Changing a nanobody against the quinol monooxygenase YgiN

The surface this nanobody covered on YgiN, a quinol monooxygenase from Pseudonocardia endophytica, was a helical stretch, the loop and strand that follow it, and a small patch of a helix near the N-terminus. Every structure and outcome here was computed, with binding judged from predicted interfaces and never measured.

Target sequence: MVARYRTAPADADDVARLLVDYAPQVRDEPGCVSFVAARSPDDPASFVLLEHYRDQSAFDQHVNSEHYAAVARDKIRPLLTERAVEFYDTVE

Starting nanobody: QVQLVESGGGLVQAGGSLRLSCAASGSIADSYETGWYRQAPGKQRELVAAIDSYGGIRYADSVKGRFTLSRDNAKNTVYLQMNSLKPEDTAVYYCNVLSPLMYWGQGTQVTVSS

The two are predicted to dock like this:
């Protein structure tokens, strides 16, 4: 899964800090293979999240987790002006 | 694509009630999450209430017991019933829909006078 975030410029540092707090909690999920949050060096209000879950059940557990609700939904989401998600299967 | 139109805001005295509506134009049949967020002057936008794809409803602690989120699927509309309003509830209220893409409404002003 690839997620792309955009924030208002004034909120960008707060979103970066929230992602620093959030990322370890996602990585601790049994079904999380990897989670990387990156911020554009040329546009500090632009972020990309590279997320890999073992299967659909693992992704469903991720979106139903307490840290997803508490951080991603309740804290990060309100600070985003744009959010887009694209799903991929690994090639092998 | 989805367009969201909020209505029902206004000026109300403390202890009063308002009902916000968010009418969606376009398809949100497969929306993952729908909810209300608010932004008070000089503050960041924050969650008020949201419903997920499994029907679970989450409220901010500051509004629990006073606000009720509901959805009318036939009308493609989400409601926020706000009771026992306080001056601290003064903000612009935004509807948000997460359906593969995220959409924000333009916002409706709620002002609670003491």
């Amino acid at each position: 899964m690839v997620a792309r975030y955009r924030t208002a410029p004034a909120d960008a540092d707060d979103v970066a800090r929230l992602l620093v707090d959030y990322a370890p909690q996602v990585r601790d999920e049994p079904g999380c293979v990897s989670f990387v949050a990156a911020r554009s060096p040329d546009d500090p209000a632009s972020f990309v999240l590279l997320e890999h879950y073992r299967d659909q059940s693992a992704f469903d557990q991720h979106v139903n987790s307490e840290h997803y609700a508490a951080v991603a939904r309740d804290k990060i989401r309100p600070l985003l002006t744009e959010r887009a998600v694209e799903f991929y299967d690994t090639v092998e | 694509q989805v367009q969201l139109v909020e209505s029902g805001g206004g000026l109300v005295q403390a202890g009063g009630s308002l009902r916000l509506s968010c009418a969606a134009s376009g398809s949100i049949a497969d929306s993952y999450e729908t909810g209300w967020y608010r932004q008070a002057p000089g503050k960041q936008r924050e969650l008020v209430a949201a419903i997920d794809s499994y029907g679970g409803i989450r409220y901010a602690d500051s509004v629990k017991g006073r606000f009720t989120l509901s959805r009318d699927n036939a009308k493609n509309t989400v409601y926020l019933q706000m009771n026992s309003l306080k001056p601290e509830d003064t903000a612009v209220y935004y509807c948000n829909v997460l359906s593969p893409l995220m959409y924000w409404g333009q916002g409706t002003q709620v002002t609670v006078s003491s």

Numbering runs sequentially along each chain, with no antibody scheme. At the start, the nanobody's CDR1 and CDR2 met the target's helical stretch, and CDR3 lay along the strand. Framework residues Y37, R45 and W104 gathered around target P78, while framework Q44 reached target D11 and D14. Each mutant was built on the best design so far, the incumbent, and compared with it.

The first mutant was M102D, in CDR3. The methionine had rested against target R77, L80, E82 and R83, with a backbone hydrogen bond to R83. The mutant underperformed badly in silico and was dropped. The model could not place it reliably on the target. Despite the nearby arginines, a short, charged side chain probably could not replace methionine's long nonpolar surface, and target E82 may have repelled it.

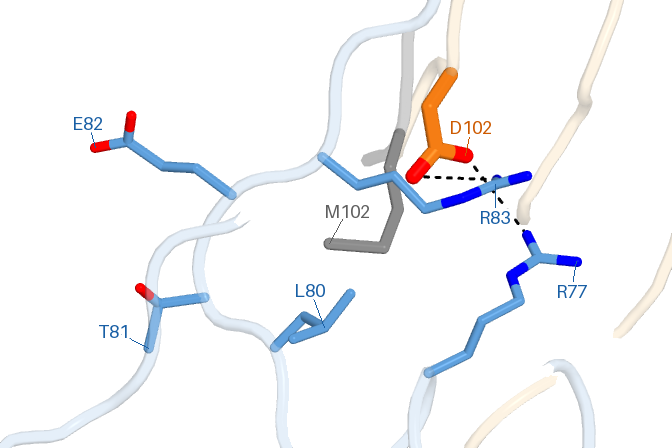
M102D beside target R77, L80, E82 and R83, with the old side chain in gray, the new one in orange and target residues in blue. In every panel, a dashed line is a polar contact in that particular model; a bond that most other predictions lack is treated as absent in the text.

D52F, in CDR2, replaced an aspartate that had no consistent contact with the target. The predicted loss was large, and the starting design stayed. No dependable complex emerged. Lost contacts cannot explain this, but the ring may have crowded the neighbouring target helix or disturbed the CDR2 loop.

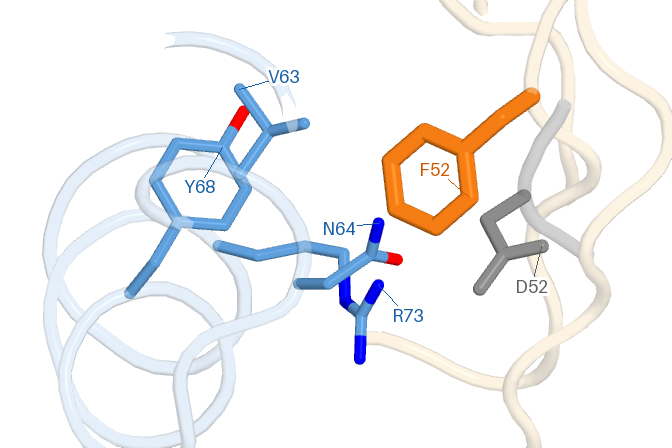
D52F with target V63, N64, Y68 and R73.

M102V returned to the methionine lying among target R77, L80, E82 and R83. By the model, this mutant was far less likely to bind, and it was discarded. Its position on the target was uncertain. Since valine is nonpolar, greasiness alone seemed insufficient, and methionine's reach and flexibility probably mattered too.

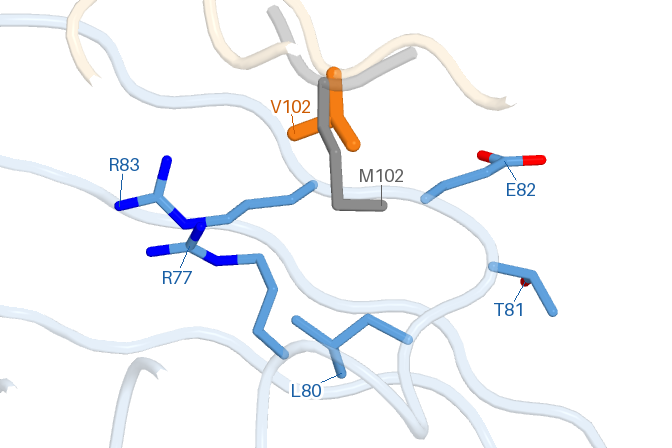
M102V laid onto the earlier design's pose, with target R77, L80, E82 and R83.

L98I altered a CDR3 leucine that leaned on target R77 and R83. It was predicted to impair binding severely and was not kept. Again there was no trustworthy placement. Isoleucine is the same size as leucine but branches closer to the backbone, which may have fitted poorly between the arginines or strained the loop.

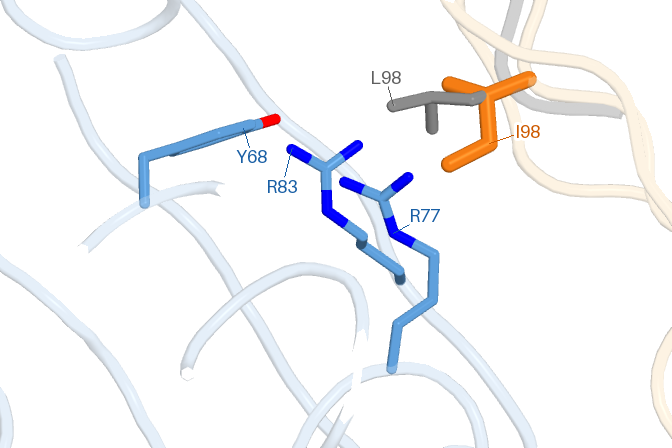
L98I with target Y68, R77 and R83.

Next came Y54K, at a CDR2 tyrosine that sat against target N64. This mutant outperformed the starting design in silico and became the incumbent. The lysine only grazed N64, so direct contacts do not explain the result. A longer-range attraction to target D60 is one possibility.

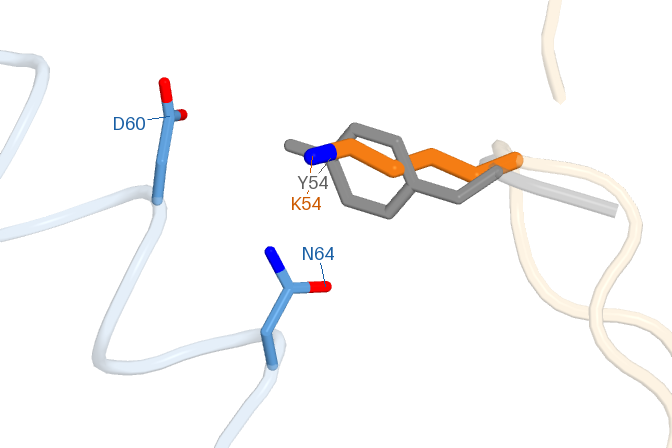
Y54K with target D60 and N64.

D52L+R58M made two changes in CDR2. D52 had just brushed target R73. R58 had formed salt bridges with target E66 and D74 and lain against A69 and R73, close to the latter's positive charge. The modelled interaction got much weaker, so neither change was retained. The complex could not be predicted with confidence. Blame cannot be divided, although trouble from a bulky nonpolar residue at 52 would agree with D52F.

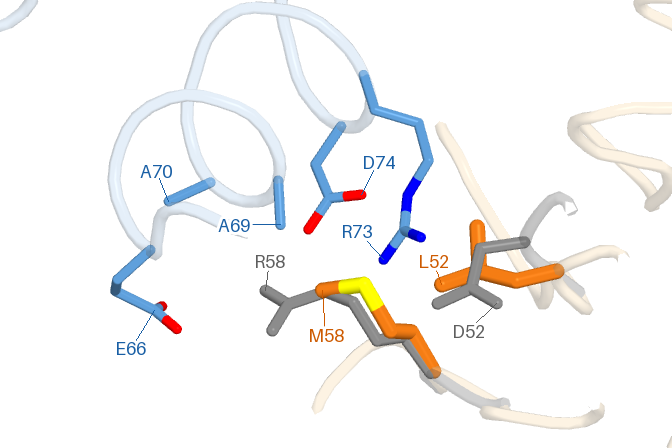
D52L+R58M laid onto the earlier design's pose, with target E66, A69, A70, R73 and D74.

R58S changed that same arginine alone, removing its salt bridges with target E66 and D74. Predicted binding was about the same, and the incumbent stayed. The serine hydrogen bonded to target R73. That bond, with relief from having like charges side by side, may have offset the lost bridges.

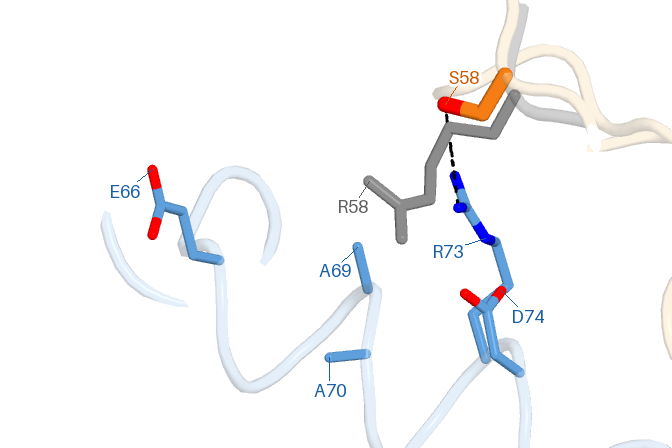
R58S with target E66, A69, A70, R73 and D74.

L98D revisited the CDR3 leucine, which in the incumbent touched target R83. The result was a predicted gain, and the change was carried forward with Y54K. The aspartate lay against target R77 and formed salt bridges with R77 and R83. Nanobody P100 and M102 gained backbone hydrogen bonds with target V85 and R83, respectively, while some contacts with the helical stretch were lost. An acid plausibly suited the gap between the arginines and helped seat CDR3 along the strand.

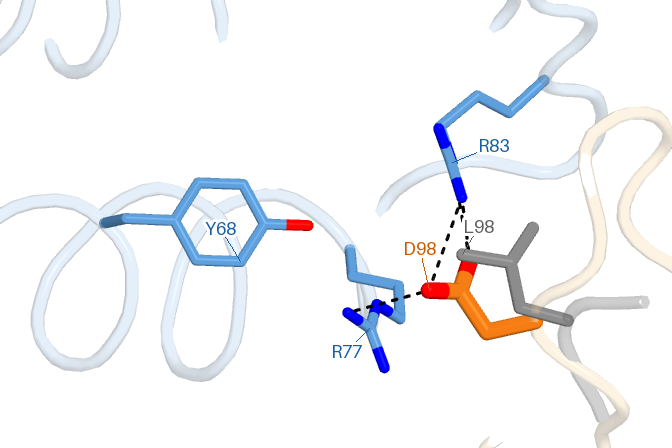
L98D with target Y68, R77 and R83.

E33Y+M102E replaced a CDR1 glutamate that formed a salt bridge with target R77, along with the methionine contacting target R77 through R83. The pair fell far behind in silico and was rejected. No reliable binding arrangement was found. The methionine substitution could have been enough, given the earlier mutants there, so this says little about E33Y itself.

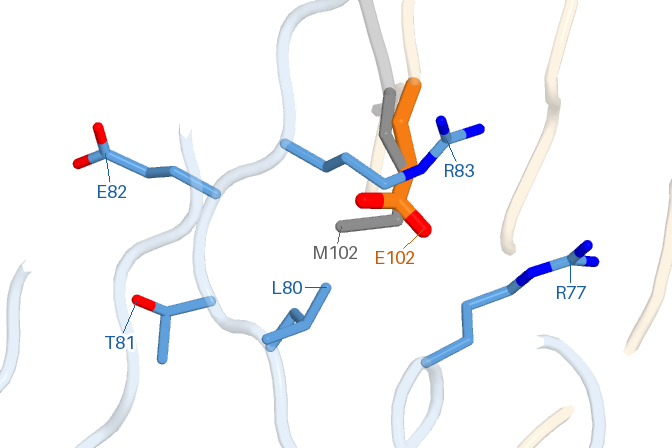
M102E laid onto the earlier design's pose, with target R77, L80, E82 and R83.

S99G removed the side chain of a CDR3 serine that made only glancing contact with target R83. The model rated the mutant about as likely to bind as the incumbent, which remained in place. The glycine backbone hydrogen bonded to R83. The serine side chain apparently contributed little.

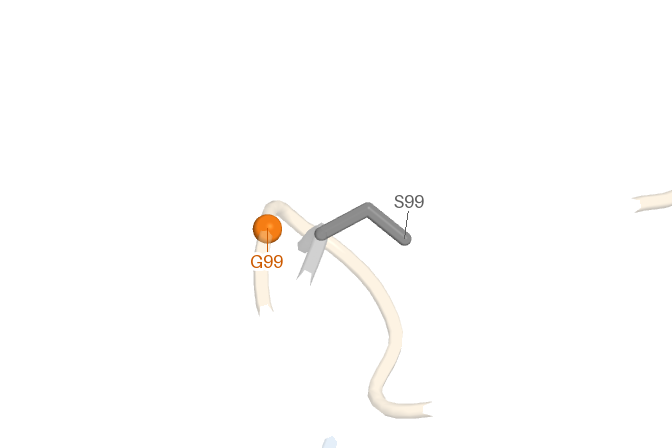
S99G, with no target residue close enough to be drawn.

P100L+L101T changed the next CDR3 positions. The proline had a backbone hydrogen bond with target V85, and the leucine rested on target A84. The modelled interaction was essentially unchanged, and neither change was adopted. L100 kept the backbone bond and added contact with target V85 and F87, whereas T101 only skimmed R83 and A84. Packing gained at one position may have balanced packing lost at the other.

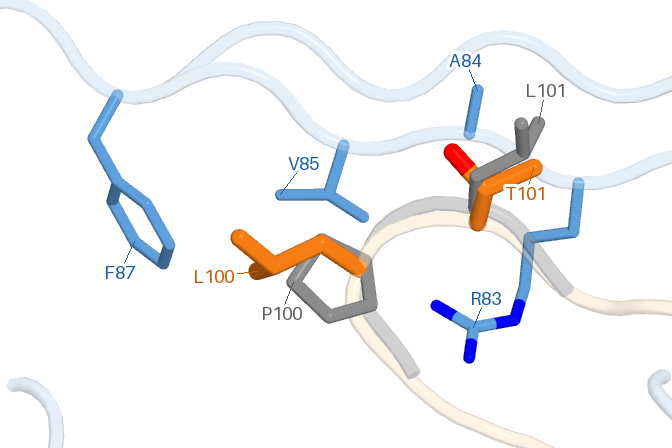
P100L+L101T with target R83, A84, V85 and F87.

A29S+D52G altered one residue each in CDR1 and CDR2, neither of which had a lasting target contact in the incumbent. The pair was predicted to improve binding, and both changes joined the incumbent. S29 remained away from the target, and G52 came lightly against target R73. Nanobody E33 gained a hydrogen bond and packing with target Y68, and Y37 bonded to the backbone of target R73. Extra room at 52 may have let the surfaces settle together, which fits the results with bulkier residues, but neither change was tested alone.

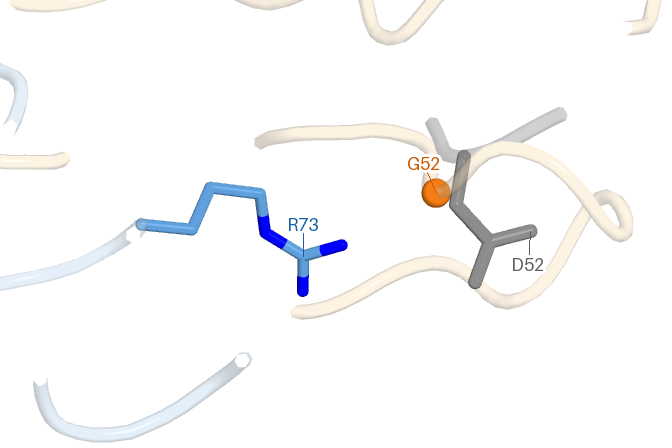
D52G with target R73, the old binder laid onto the new pose.

A50E+D98Q replaced a CDR2 alanine at the fringe of target R73 and the aspartate bridging target R77 and R83. A large predicted loss followed, and the mutant was set aside. E50 formed salt bridges with target R73 and R77, and K54 gained one with target D60. Q98, however, kept only packing and a hydrogen bond with R83, and nanobody Q44 lost its hold on target D11, D14 and L79. Neutralizing 98 may have been costly, or the larger residue at 50 may have shifted the binder.

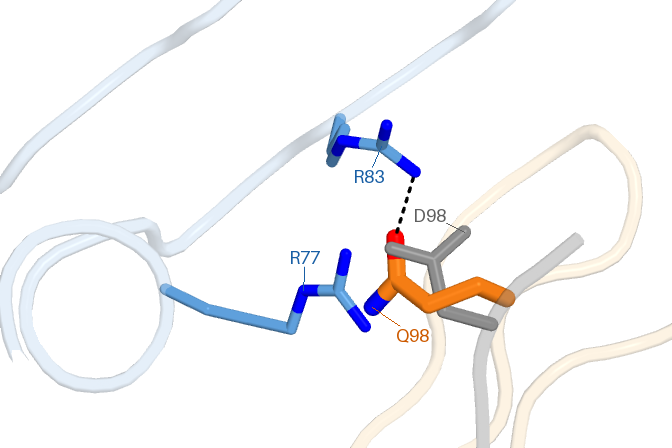
D98Q with target R77 and R83.

N96S shortened a CDR3 asparagine that had only marginal contact with target R77. It was far less likely to bind, by the model, so the asparagine stayed. The serine made no regular target contact. Nanobody E33 left target Y68 for R73, and Y37 lost its bond to the R73 backbone. The asparagine may have been holding its neighbours in position, since its own contact seems too slight to explain the result.

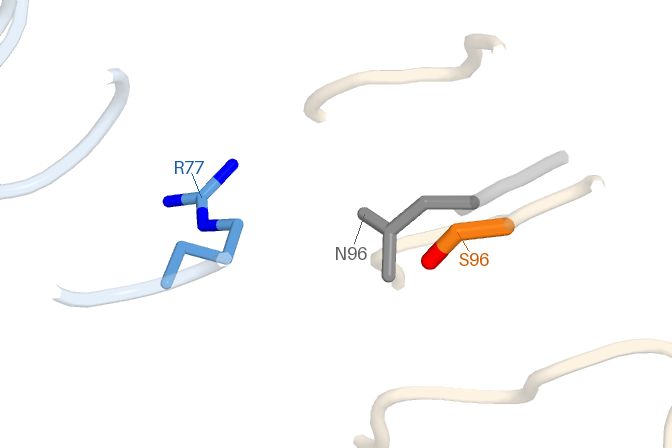
N96S with target R77.

R58E+D98L reversed the charge of the arginine paired with target E66 and D74, and restored leucine in place of the aspartate paired with target R77 and R83. The mutant underperformed the incumbent by a wide margin in silico and was not kept. E58 formed a salt bridge with target R73, while L98 touched R77 and R83 without any charge pairing. Undoing L98D probably contributed, and an acid at 58 may also have been repelled by target E66 and D74.

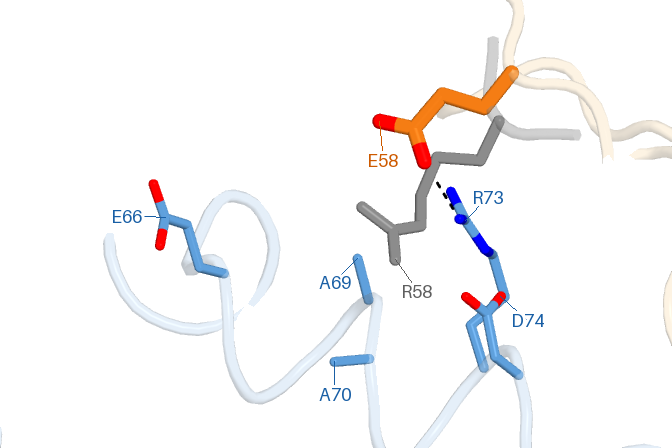
R58E with target E66, A69, A70, R73 and D74.

A50R enlarged the alanine that lay just within reach of target R73. The modelled interaction weakened sharply, leaving the incumbent unchanged. The arginine formed a salt bridge with target D74 but pressed against the like-charged R73. Nanobody E33 again lost target Y68, and Y37 lost its backbone bond. Repulsion may have contributed, but glutamate here had also been part of a large predicted loss, so crowding could account for both.

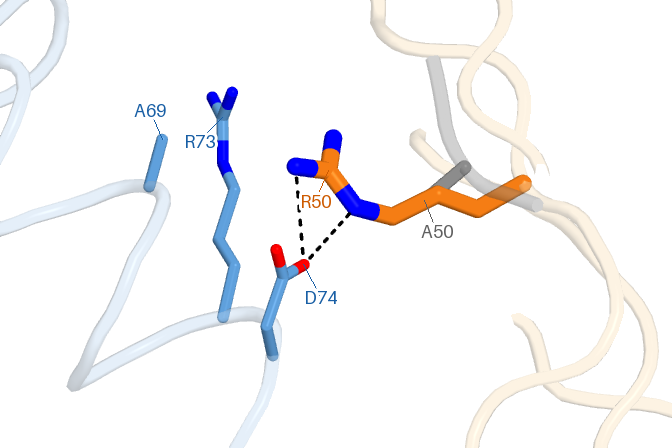
A50R with target A69, R73 and D74.

The best design overall was A29S+D52G+Y54K+L98D. It far outperformed the starting nanobody in silico, and its interface was predicted with confidence.

Final sequence: QVQLVESGGGLVQAGGSLRLSCAASGSISDSYETGWYRQAPGKQRELVAAIGSKGGIRYADSVKGRFTLSRDNAKNTVYLQMNSLKPEDTAVYYCNVDSPLMYWGQGTQVTVSS

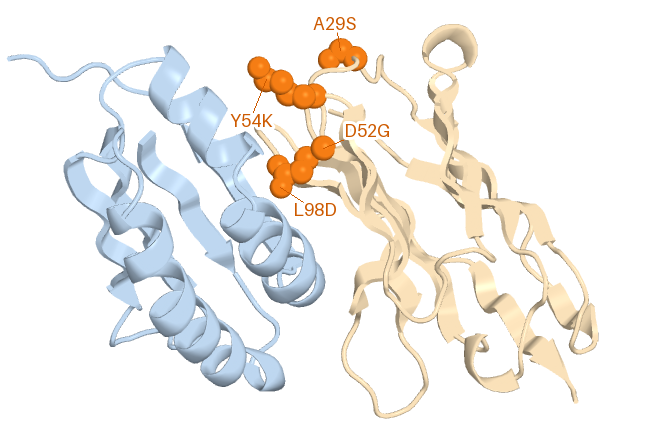
The whole final complex, with the target in pale blue, the binder in pale orange and the side chains that differ from the start as orange spheres.

On this target, the predictions favor a binder built around target R77 and R83, with an aspartate at nanobody position 98 pairing with both. They favor the long, flexible methionine at 102, and a CDR3 backbone that hydrogen bonds to the target strand at R83 and V85. Nanobody Y37, R45 and W104 around target P78, and Q44 at target D11 and D14, also carried the modelled interface, though they were never varied.

Toward the helical stretch, the predictions favor small residues at nanobody positions 50 and 52, lysine over tyrosine at 54, and keeping N96, with E33 reaching target Y68 and R77. Position 58 accepted arginine or serine, and 99 through 101 tolerated the changes tried. They disfavor short or acidic residues at 102, isoleucine at 98, and bulk near target R73, even where a larger side chain offers a new salt bridge.